The target is a DNA-binding transcriptional regulator of the ArsR family, from Micrococcales.

Target sequence: MTMQPDLRDQELEAPLDEAAAIAPAAALFHALSEPTRLLILQHLFSGEHRVRELTEHLGLAQSTVSAHLACLRDCGLVRSRAEGRASMFSLVDPDRLTALFAVTEGLLAATGSAVTLCTHLTQQNQTEQDRTEQDRTEQNRAEQDQTEQERSA

Starting minibinder: PFNGFKSKKEAAYYLFEKFVKNGGDVDDEEAELMFKVLKEIIDDDDDDDYDEDDLFLKIYDEYKEYKKKLQ

Folding the sequences together gives this model.
């Protein structure tokens, strides 16, 4: 017959039951509080990376990058897969991380800080703006051609 | 013995336990110590197939599996 856990354990855990329930969220925000880990996440939006590629991009020691990746993996922000002798790292959920970063930018802007976390969206927005500017230029050209035709007529 | 431990792998596991307790935060001195311990593990094992960039993560994954078995 297995006895119930010690009452001291139960009493100690009672005031911590609510804190224990949110511990994964606390771990996530702790991981995000480090600027180097934010930079790593930004690079991973471009695709899978091995540790060496991140050290080259960031100019950091391999031991430092590996420790950050372990932290990010432990809290569920990145995953790894083996490729030969190397580990390839990627974002677990790029869309949700993008949404989190975008909301974070908005909160910071509301308090007077202009911070860009979604650097990958800046590239996407630039592509969309370029396409829109191209369409507008073609429309303006068509309008100019019509004006010249009326003048000539 | 290595720094009062039975093996270099036990020393690495002690450092990883502290790493986890600190939420994955290490200062530069702690990171260098961890790297030194990990390199000495490889030197003892004559493992020629390691990538130095992945050494931390390989031994850390072994540590995580060890911790799962204790639960």
């Amino acid at each position: 017959m297995t006895m119930q856990p010690d009452l001291r354990d139960q009493e100690l855990e009672a005031p911590l039951d609510e804190a224990a329930a949110i511990a994964p969220a606390a771990a996530l925000f702790h991981a995000l509080s480090e600027p180097t880990r934010l930079l790593i996440l930004q690079h991973l939006f471009s695709g899978e990376h091995r540790v060496r590629e991140l050290t080259e991009h960031l100019g950091l020691a391999q031991s430092t990058v590996s420790a950050h990746l372990a932290c990010l993996r432990d809290c569920g922000l990145v995953r790894s897969r083996a490729e030969g002798r190397a580990s390839m790292f990627s974002l677990v959920d790029p869309d949700r991380l993008t949404a989190l970063f975008a909301v974070t930018e908005g909160l910071l802007a509301a308090t007077g800080s202009a911070v860009t976390l979604c650097t990958h969206l800046t590239q996407q927005n630039q592509t969309e703006q370029d396409r829109t500017e191209q369409d507008r230029t073609e429309q303006n050209r068509a309008e100019q051609d019509q004006t010249e035709q009326e003048r000539s007529a | 013995p290595f720094n009062g431990f039975k093996s270099k792998k036990e020393a690495a596991y002690y450092l990883f336990e502290k790493f986890v307790k600190n939420g994955g935060d290490v200062d530069d001195e702690e990171a260098e110590l961890m790297f030194k311990v990990l390199k000495e593990i490889i030197d003892d094992d004559d493992d020629d197939d390691y990538d130095e960039d992945d050494l931390f993560l390989k031994i850390y994954d072994e540590y995580k599996e060890y911790k799962k078995k204790l639960q």

All structures and binding effects here are computed estimates that experiments have yet to confirm.

## D49Y and Y60F

The binder's Asp49 backbone hydrogen-bonds to target Arg85, while Tyr60 packs against target Ala70 and Asp74, hydrogen-bonding to the latter. Do D49Y and Y60F tighten or loosen the modelled complex?

Result: They loosen it. Phe60 keeps the packing but lacks the hydrogen-bonding hydroxyl, and Tyr49 makes no steady contact. Either loss could be responsible.

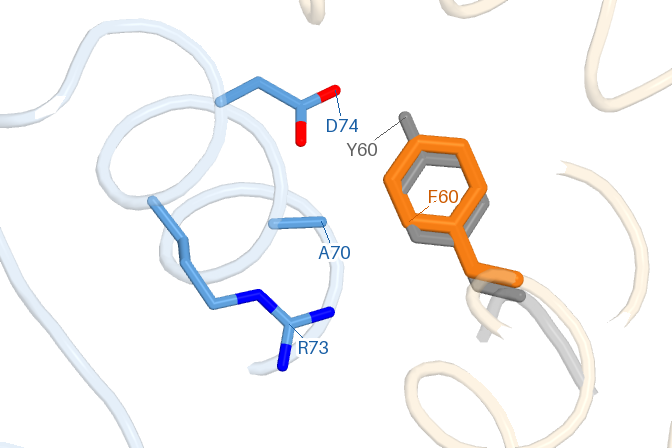
Y60F beside target Ala70, Arg73 and Asp74, with the old side chain gray, the new orange and the target blue. Only one of the repeated predictions is pictured each time, with dashes for its possible hydrogen bonds; some don't hold up in repeat predictions, and the text doesn't count them.

## D25N, Y50Q, F56S and K58L

Binder Asp25 bonds to target His30 and Arg37, Phe56 packs against target Ser66 and Ala67, and Tyr50 and Lys58 graze target Arg85. Would ordering D25N, Y50Q, F56S and K58L give me a better binder?

Result: No, a far worse one is predicted, with no reliable placement on the target. Losing Asp25's charge or Phe56's ring may contribute.

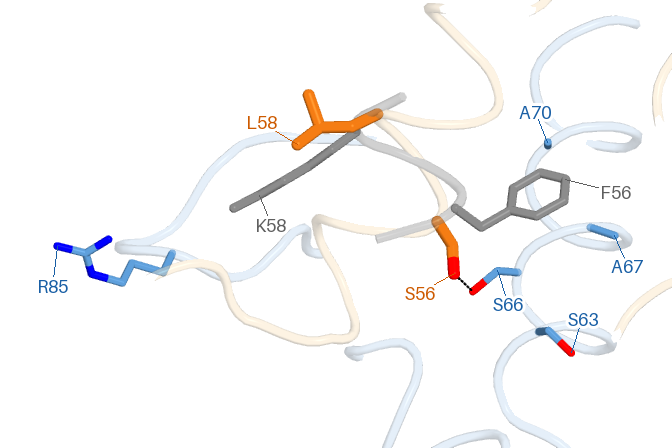
F56S and K58L with target Ser66, Ala67 and Arg85.

## F56Y and K58L

Can I order F56Y and K58L, altering the ring against target Ser66 and Ala67 and the lysine near target Arg85, without losing binding?

Result: No, predicted binding drops. Tyr56 packs as before, Leu58 has no steady contact, and binder Asp53 loses a backbone hydrogen bond to target Ser66. With new contacts appearing around binder Asp25, the cause is unclear.

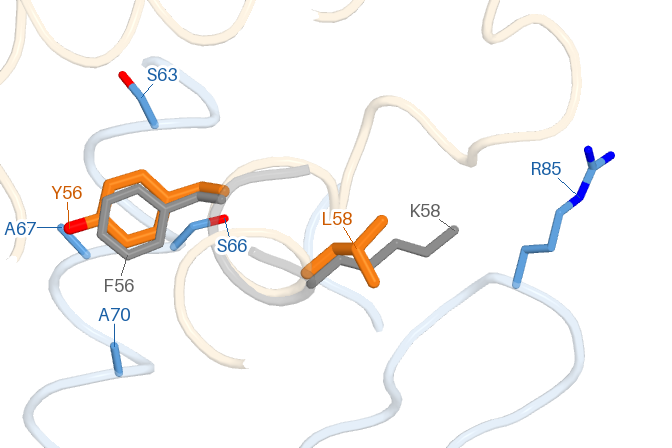
F56Y and K58L with target Ser66, Ala67 and Arg85.

## D25Y and K64H

Binder Asp25 pairs with target Arg37, and Lys64 with target Asp74, close to the like-charged Arg73. How do D25Y and K64H change affinity?

Result: They probably lower it sharply, and the model finds no convincing complex. Removing salt bridges at two separate sites is a plausible cause.

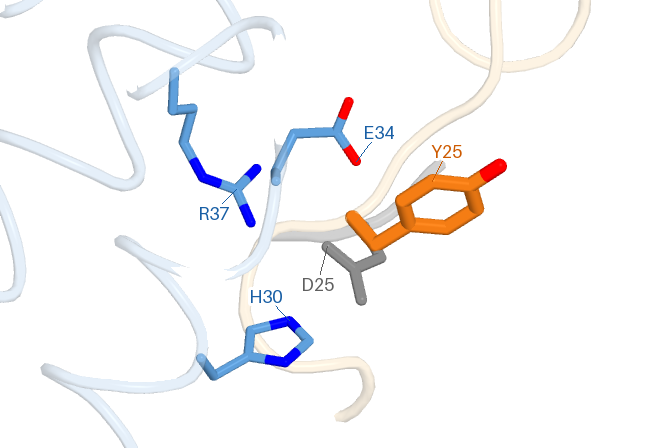
D25Y with target His30, Glu34 and Arg37.

## L57F

Leu57, in the binder's third helix, packs against target Ser66, Ala70 and Phe89. Is the L57F mutant stronger or weaker than the starting binder?

Result: Stronger, by prediction, so it becomes the working design. Phe57 keeps those contacts and adds target Leu69 and Arg73. The larger ring seems to fill this partly hydrophobic patch better.

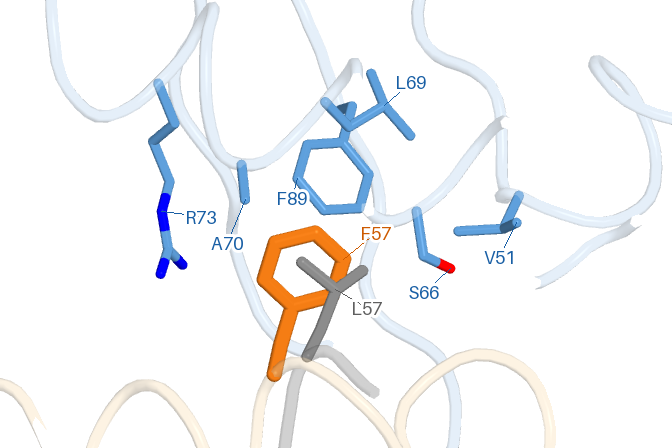
L57F with target Ser66, Leu69, Ala70, Arg73 and Phe89.

## A12L and D27S

Neither Ala12, in the binder's first helix, nor Asp27, in the following loop, steadily touches the target. Do A12L and D27S tighten or loosen the modelled complex?

Result: They tighten it, and both are kept. Neither new residue makes steady contact, so the effect is presumably indirect. Binder Asp51 regains a salt bridge to target Arg52 that disappeared with L57F.

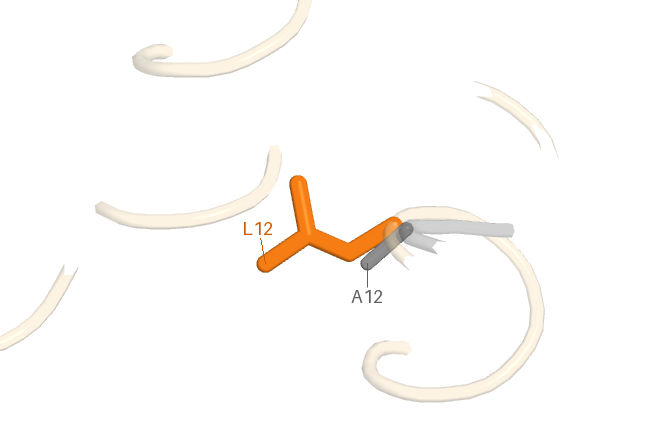
A12L, with no target residue close enough to draw.

## E32M and F57Y

Binder Glu32 brushes target Ser63, and Phe57 occupies the patch around target Leu69 and Phe89. Would ordering E32M and F57Y give me a better binder?

Result: No, a worse one is predicted. Met32 still only brushes Ser63. Tyr57 hydrogen-bonds to the target's Ser66 backbone but leaves Leu69 and Arg73, suggesting that its hydroxyl displaces the ring.

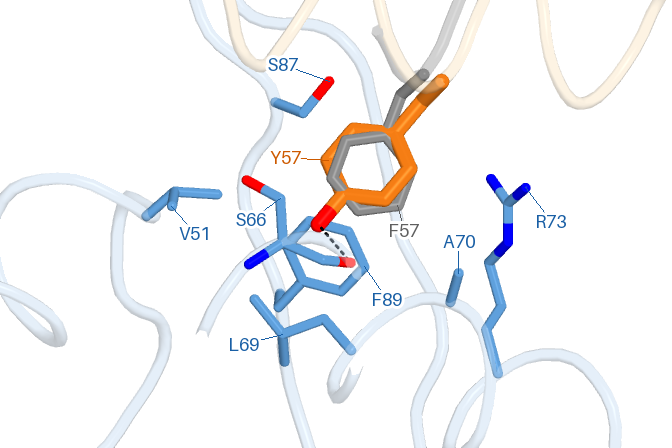
F57Y with target Val51, Ser66, Leu69, Arg73 and Phe89.

## D43K and D53A

Binder Asp43 has no steady target contact, while Asp53 touches target Val51 and hydrogen-bonds to target Gln62. Can I order D43K and D53A without losing binding?

Result: Yes, predicted binding improves, and both join the working design. Ala53 touches only Val51, and Lys43 makes no steady contact. A small nonpolar group may suit the valine, or reducing the binder's considerable negative charge may help.

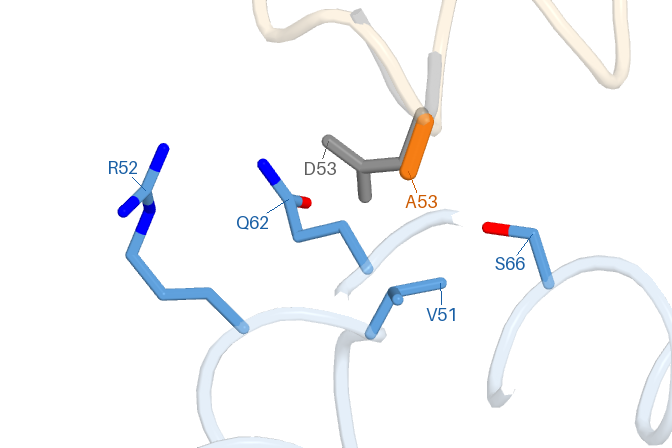
D53A with target Val51, Arg52, Gln62 and Ser66.

## D51Y and F57Y

Binder Asp51 forms a salt bridge with target Arg52, and Phe57's contacts include target Leu69 and Arg73. How do D51Y and F57Y change affinity?

Result: Predicted affinity falls. Tyr51 trades the salt bridge for packing on Arg52 and a hydrogen bond to target Gln62. Tyr57 again loses Leu69 and Arg73, strengthening the suspicion that tyrosine fits poorly.

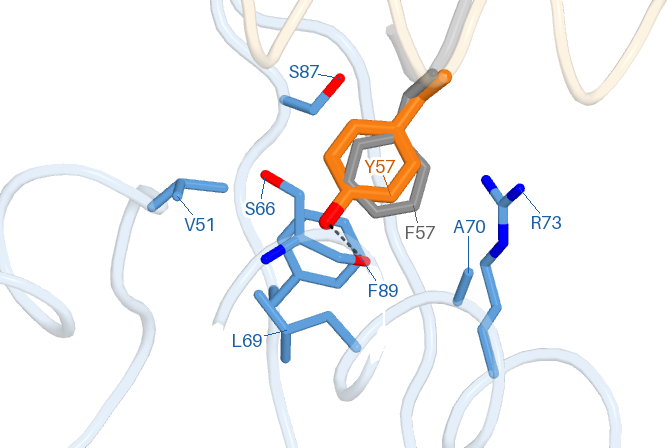
F57Y with target Ser66, Leu69, Arg73 and Phe89.

## Y60F and D61R

Binder Tyr60 hydrogen-bonds to target Asp74, and Asp61 pairs with target Arg73. Is the mutant with Y60F and D61R stronger or weaker than the working design?

Result: Far weaker, the model predicts. Phe60 touches only target Ala70, and Arg61 finds no steady partner. Both polar links are gone, and Arg73 may repel the new positive charge.

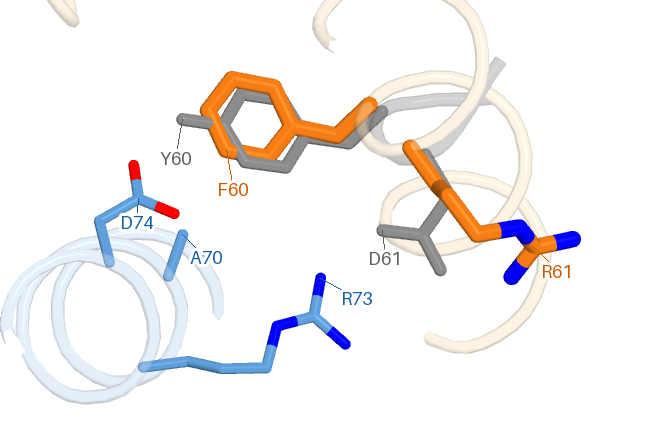
Y60F and D61R with target Ala70, Arg73 and Asp74.

## F19Y, D25E, Y60I and D61E

Binder Phe19 rests on target Ala67 and Ala70, while Asp25, Tyr60 and Asp61 bond to target His30, Asp74 and Arg73 respectively. Do F19Y, D25E, Y60I and D61E tighten or loosen the modelled complex?

Result: They loosen it greatly. Tyr19 leaves Ala67 and bonds to Ala70 and Asp74, Glu25 swaps His30 for target Arg37, and Glu61 keeps its salt bridge. Ile60 merely grazes Arg73, so lost aromatic packing is one likely cost.

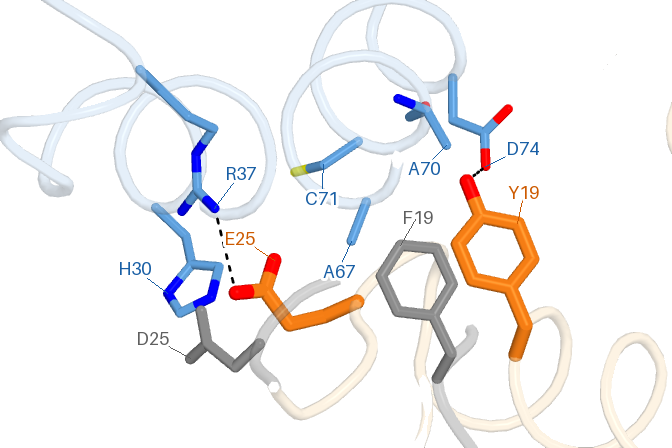
F19Y and D25E with target His30, Arg37, Ala67, Ala70 and Asp74.

## E17D, V26S, L38V and I42K

Binder Val26 lightly touches target Ala67, while Glu17, Leu38 and Ile42 have no steady target contacts. Would ordering E17D, V26S, L38V and I42K give me a better binder?

Result: Yes, a better one is predicted, and all four carry forward. Their own contacts are unchanged, but binder Asp45 now pairs with target Arg85, and Asp51 hydrogen-bonds to target Gln62. The acidic loop may have settled differently.

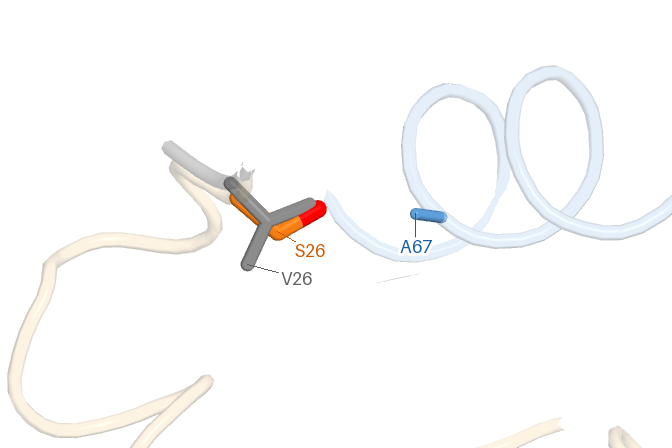
V26S beside target Ala67.

## D47E, E52R, A53N and D61H

Binder Asp47 and Asp61 pair with target Arg85 and Arg73, Glu52 skims target Gln62, and Ala53 touches target Val51. Can I order D47E, E52R, A53N and D61H without losing binding?

Result: No, predicted binding drops steeply. Asn53 gains hydrogen bonds to target Gln62 and Ser66, but the other three make no steady contact. Binder Asp45 and Asp51 also lose salt bridges, so weakened charge pairing probably outweighs the gain.

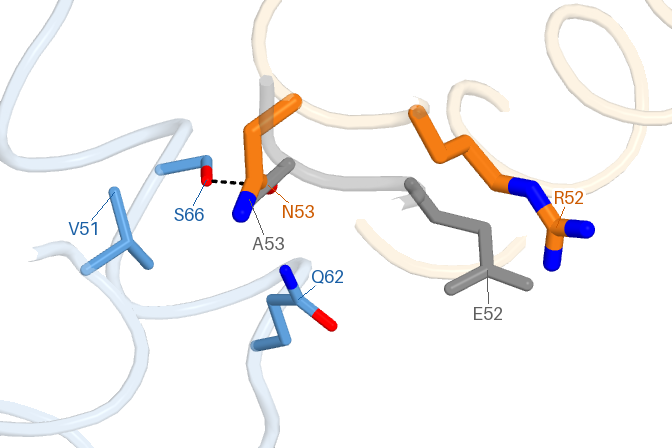
A53N and E52R with target Val51, Gln62 and Ser66.

## D47W and F57Q

How do D47W and F57Q, replacing an acid paired with target Arg85 and the ring against target Leu69, Ala70 and Phe89, change affinity?

Result: They probably lower it. Trp47 makes no steady contact. Gln57 hydrogen-bonds to target Ser66 and Arg73 but gives up Leu69 and Ala70, apparently a poor exchange for hydrophobic packing.

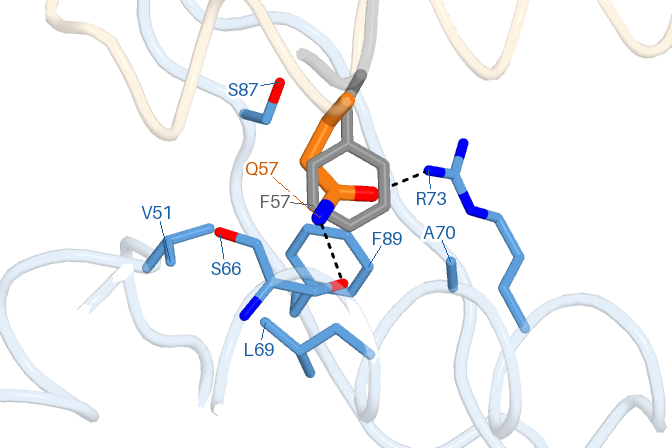
F57Q with target Ser66, Leu69, Ala70, Arg73 and Phe89.

## D47E, E52L, F57E and D61Q

Binder Asp47 and Asp61 engage target Arg85 and Arg73, Glu52 skims target Gln62, and Phe57 fills the patch by target Phe89. Is the mutant with D47E, E52L, F57E and D61Q stronger or weaker than the working design?

Result: Much weaker by prediction, with no dependable binding arrangement. Putting a charge in the hydrophobic patch while neutralizing Arg73's partner could explain this.

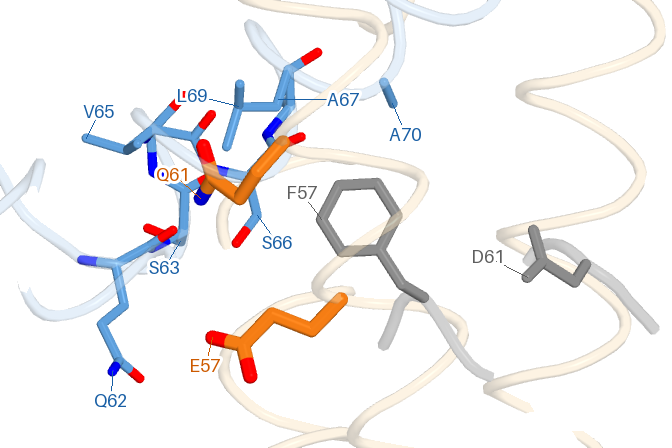
F57E and D61Q, laid onto the earlier design's pose, with target Ser66, Leu69 and Ala70.

## D47Y and A53D

Binder Asp47 pairs with target Arg85, and Ala53 touches target Val51. Do D47Y and A53D tighten or loosen the modelled complex?

Result: Neither; it is about the same, and the working design stays. Tyr47 has no steady contact, Asp53 still touches Val51, and binder Asp49 and Asp54 now pack against Arg85. Neither Asp47 nor Ala53 appears essential, though the two mutations could offset each other.

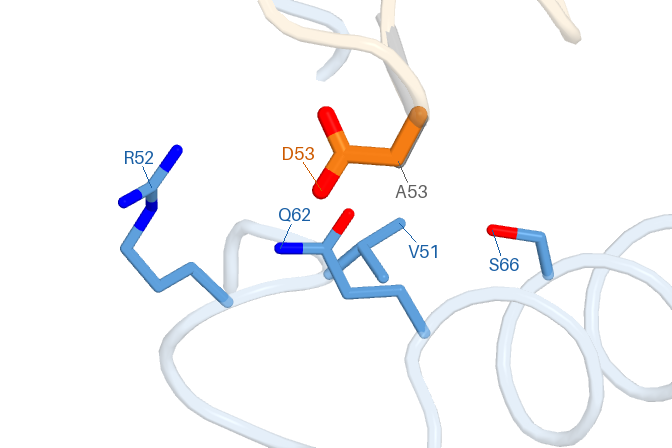
A53D with target Val51, Arg52, Gln62 and Ser66.

## What does this target want?

The best design carries A12L, E17D, V26S, D27S, L38V, I42K, D43K, D53A and L57F. It is predicted to bind far better than the start, with a confidently modelled interface.

Final sequence: PFNGFKSKKEALYYLFDKFVKNGGDSSDEEAELMFKVVKEIKKDDDDDDYDEADLFFKIYDEYKEYKKKLQ

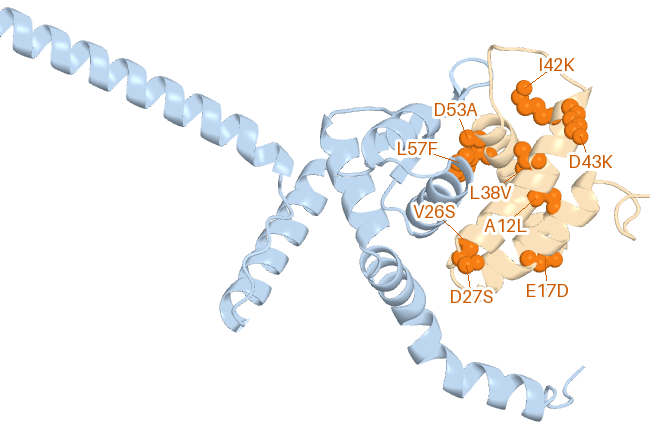
The final complex, with the target pale blue, the binder pale orange and side chains that differ from the start as orange spheres.

The predictions favor binder aromatics along the target helix that includes Ser63 through Asp74: phenylalanine at 19, 35, 56 and 57, and tyrosine at 60 to hydrogen-bond with target Asp74. Phe57 has the clearest support, as the only mutation tried alone.

Around that core, they favor complementary charges: binder Asp25 by target His30 and Arg37, Asp51 and Asp54 by target Arg50 and Arg52, Asp61 by target Arg73, Lys64 by target Asp74, and an acidic loop by target Arg85. Alanine suffices at binder position 53, and mutations away from the interface can also help.

The predictions discourage polar or charged replacements for Phe57, and trading packing or salt bridges for extra hydrogen bonds. Every mutant altering binder Asp25, Tyr60 or Asp61 fared worse, although each carried other mutations too.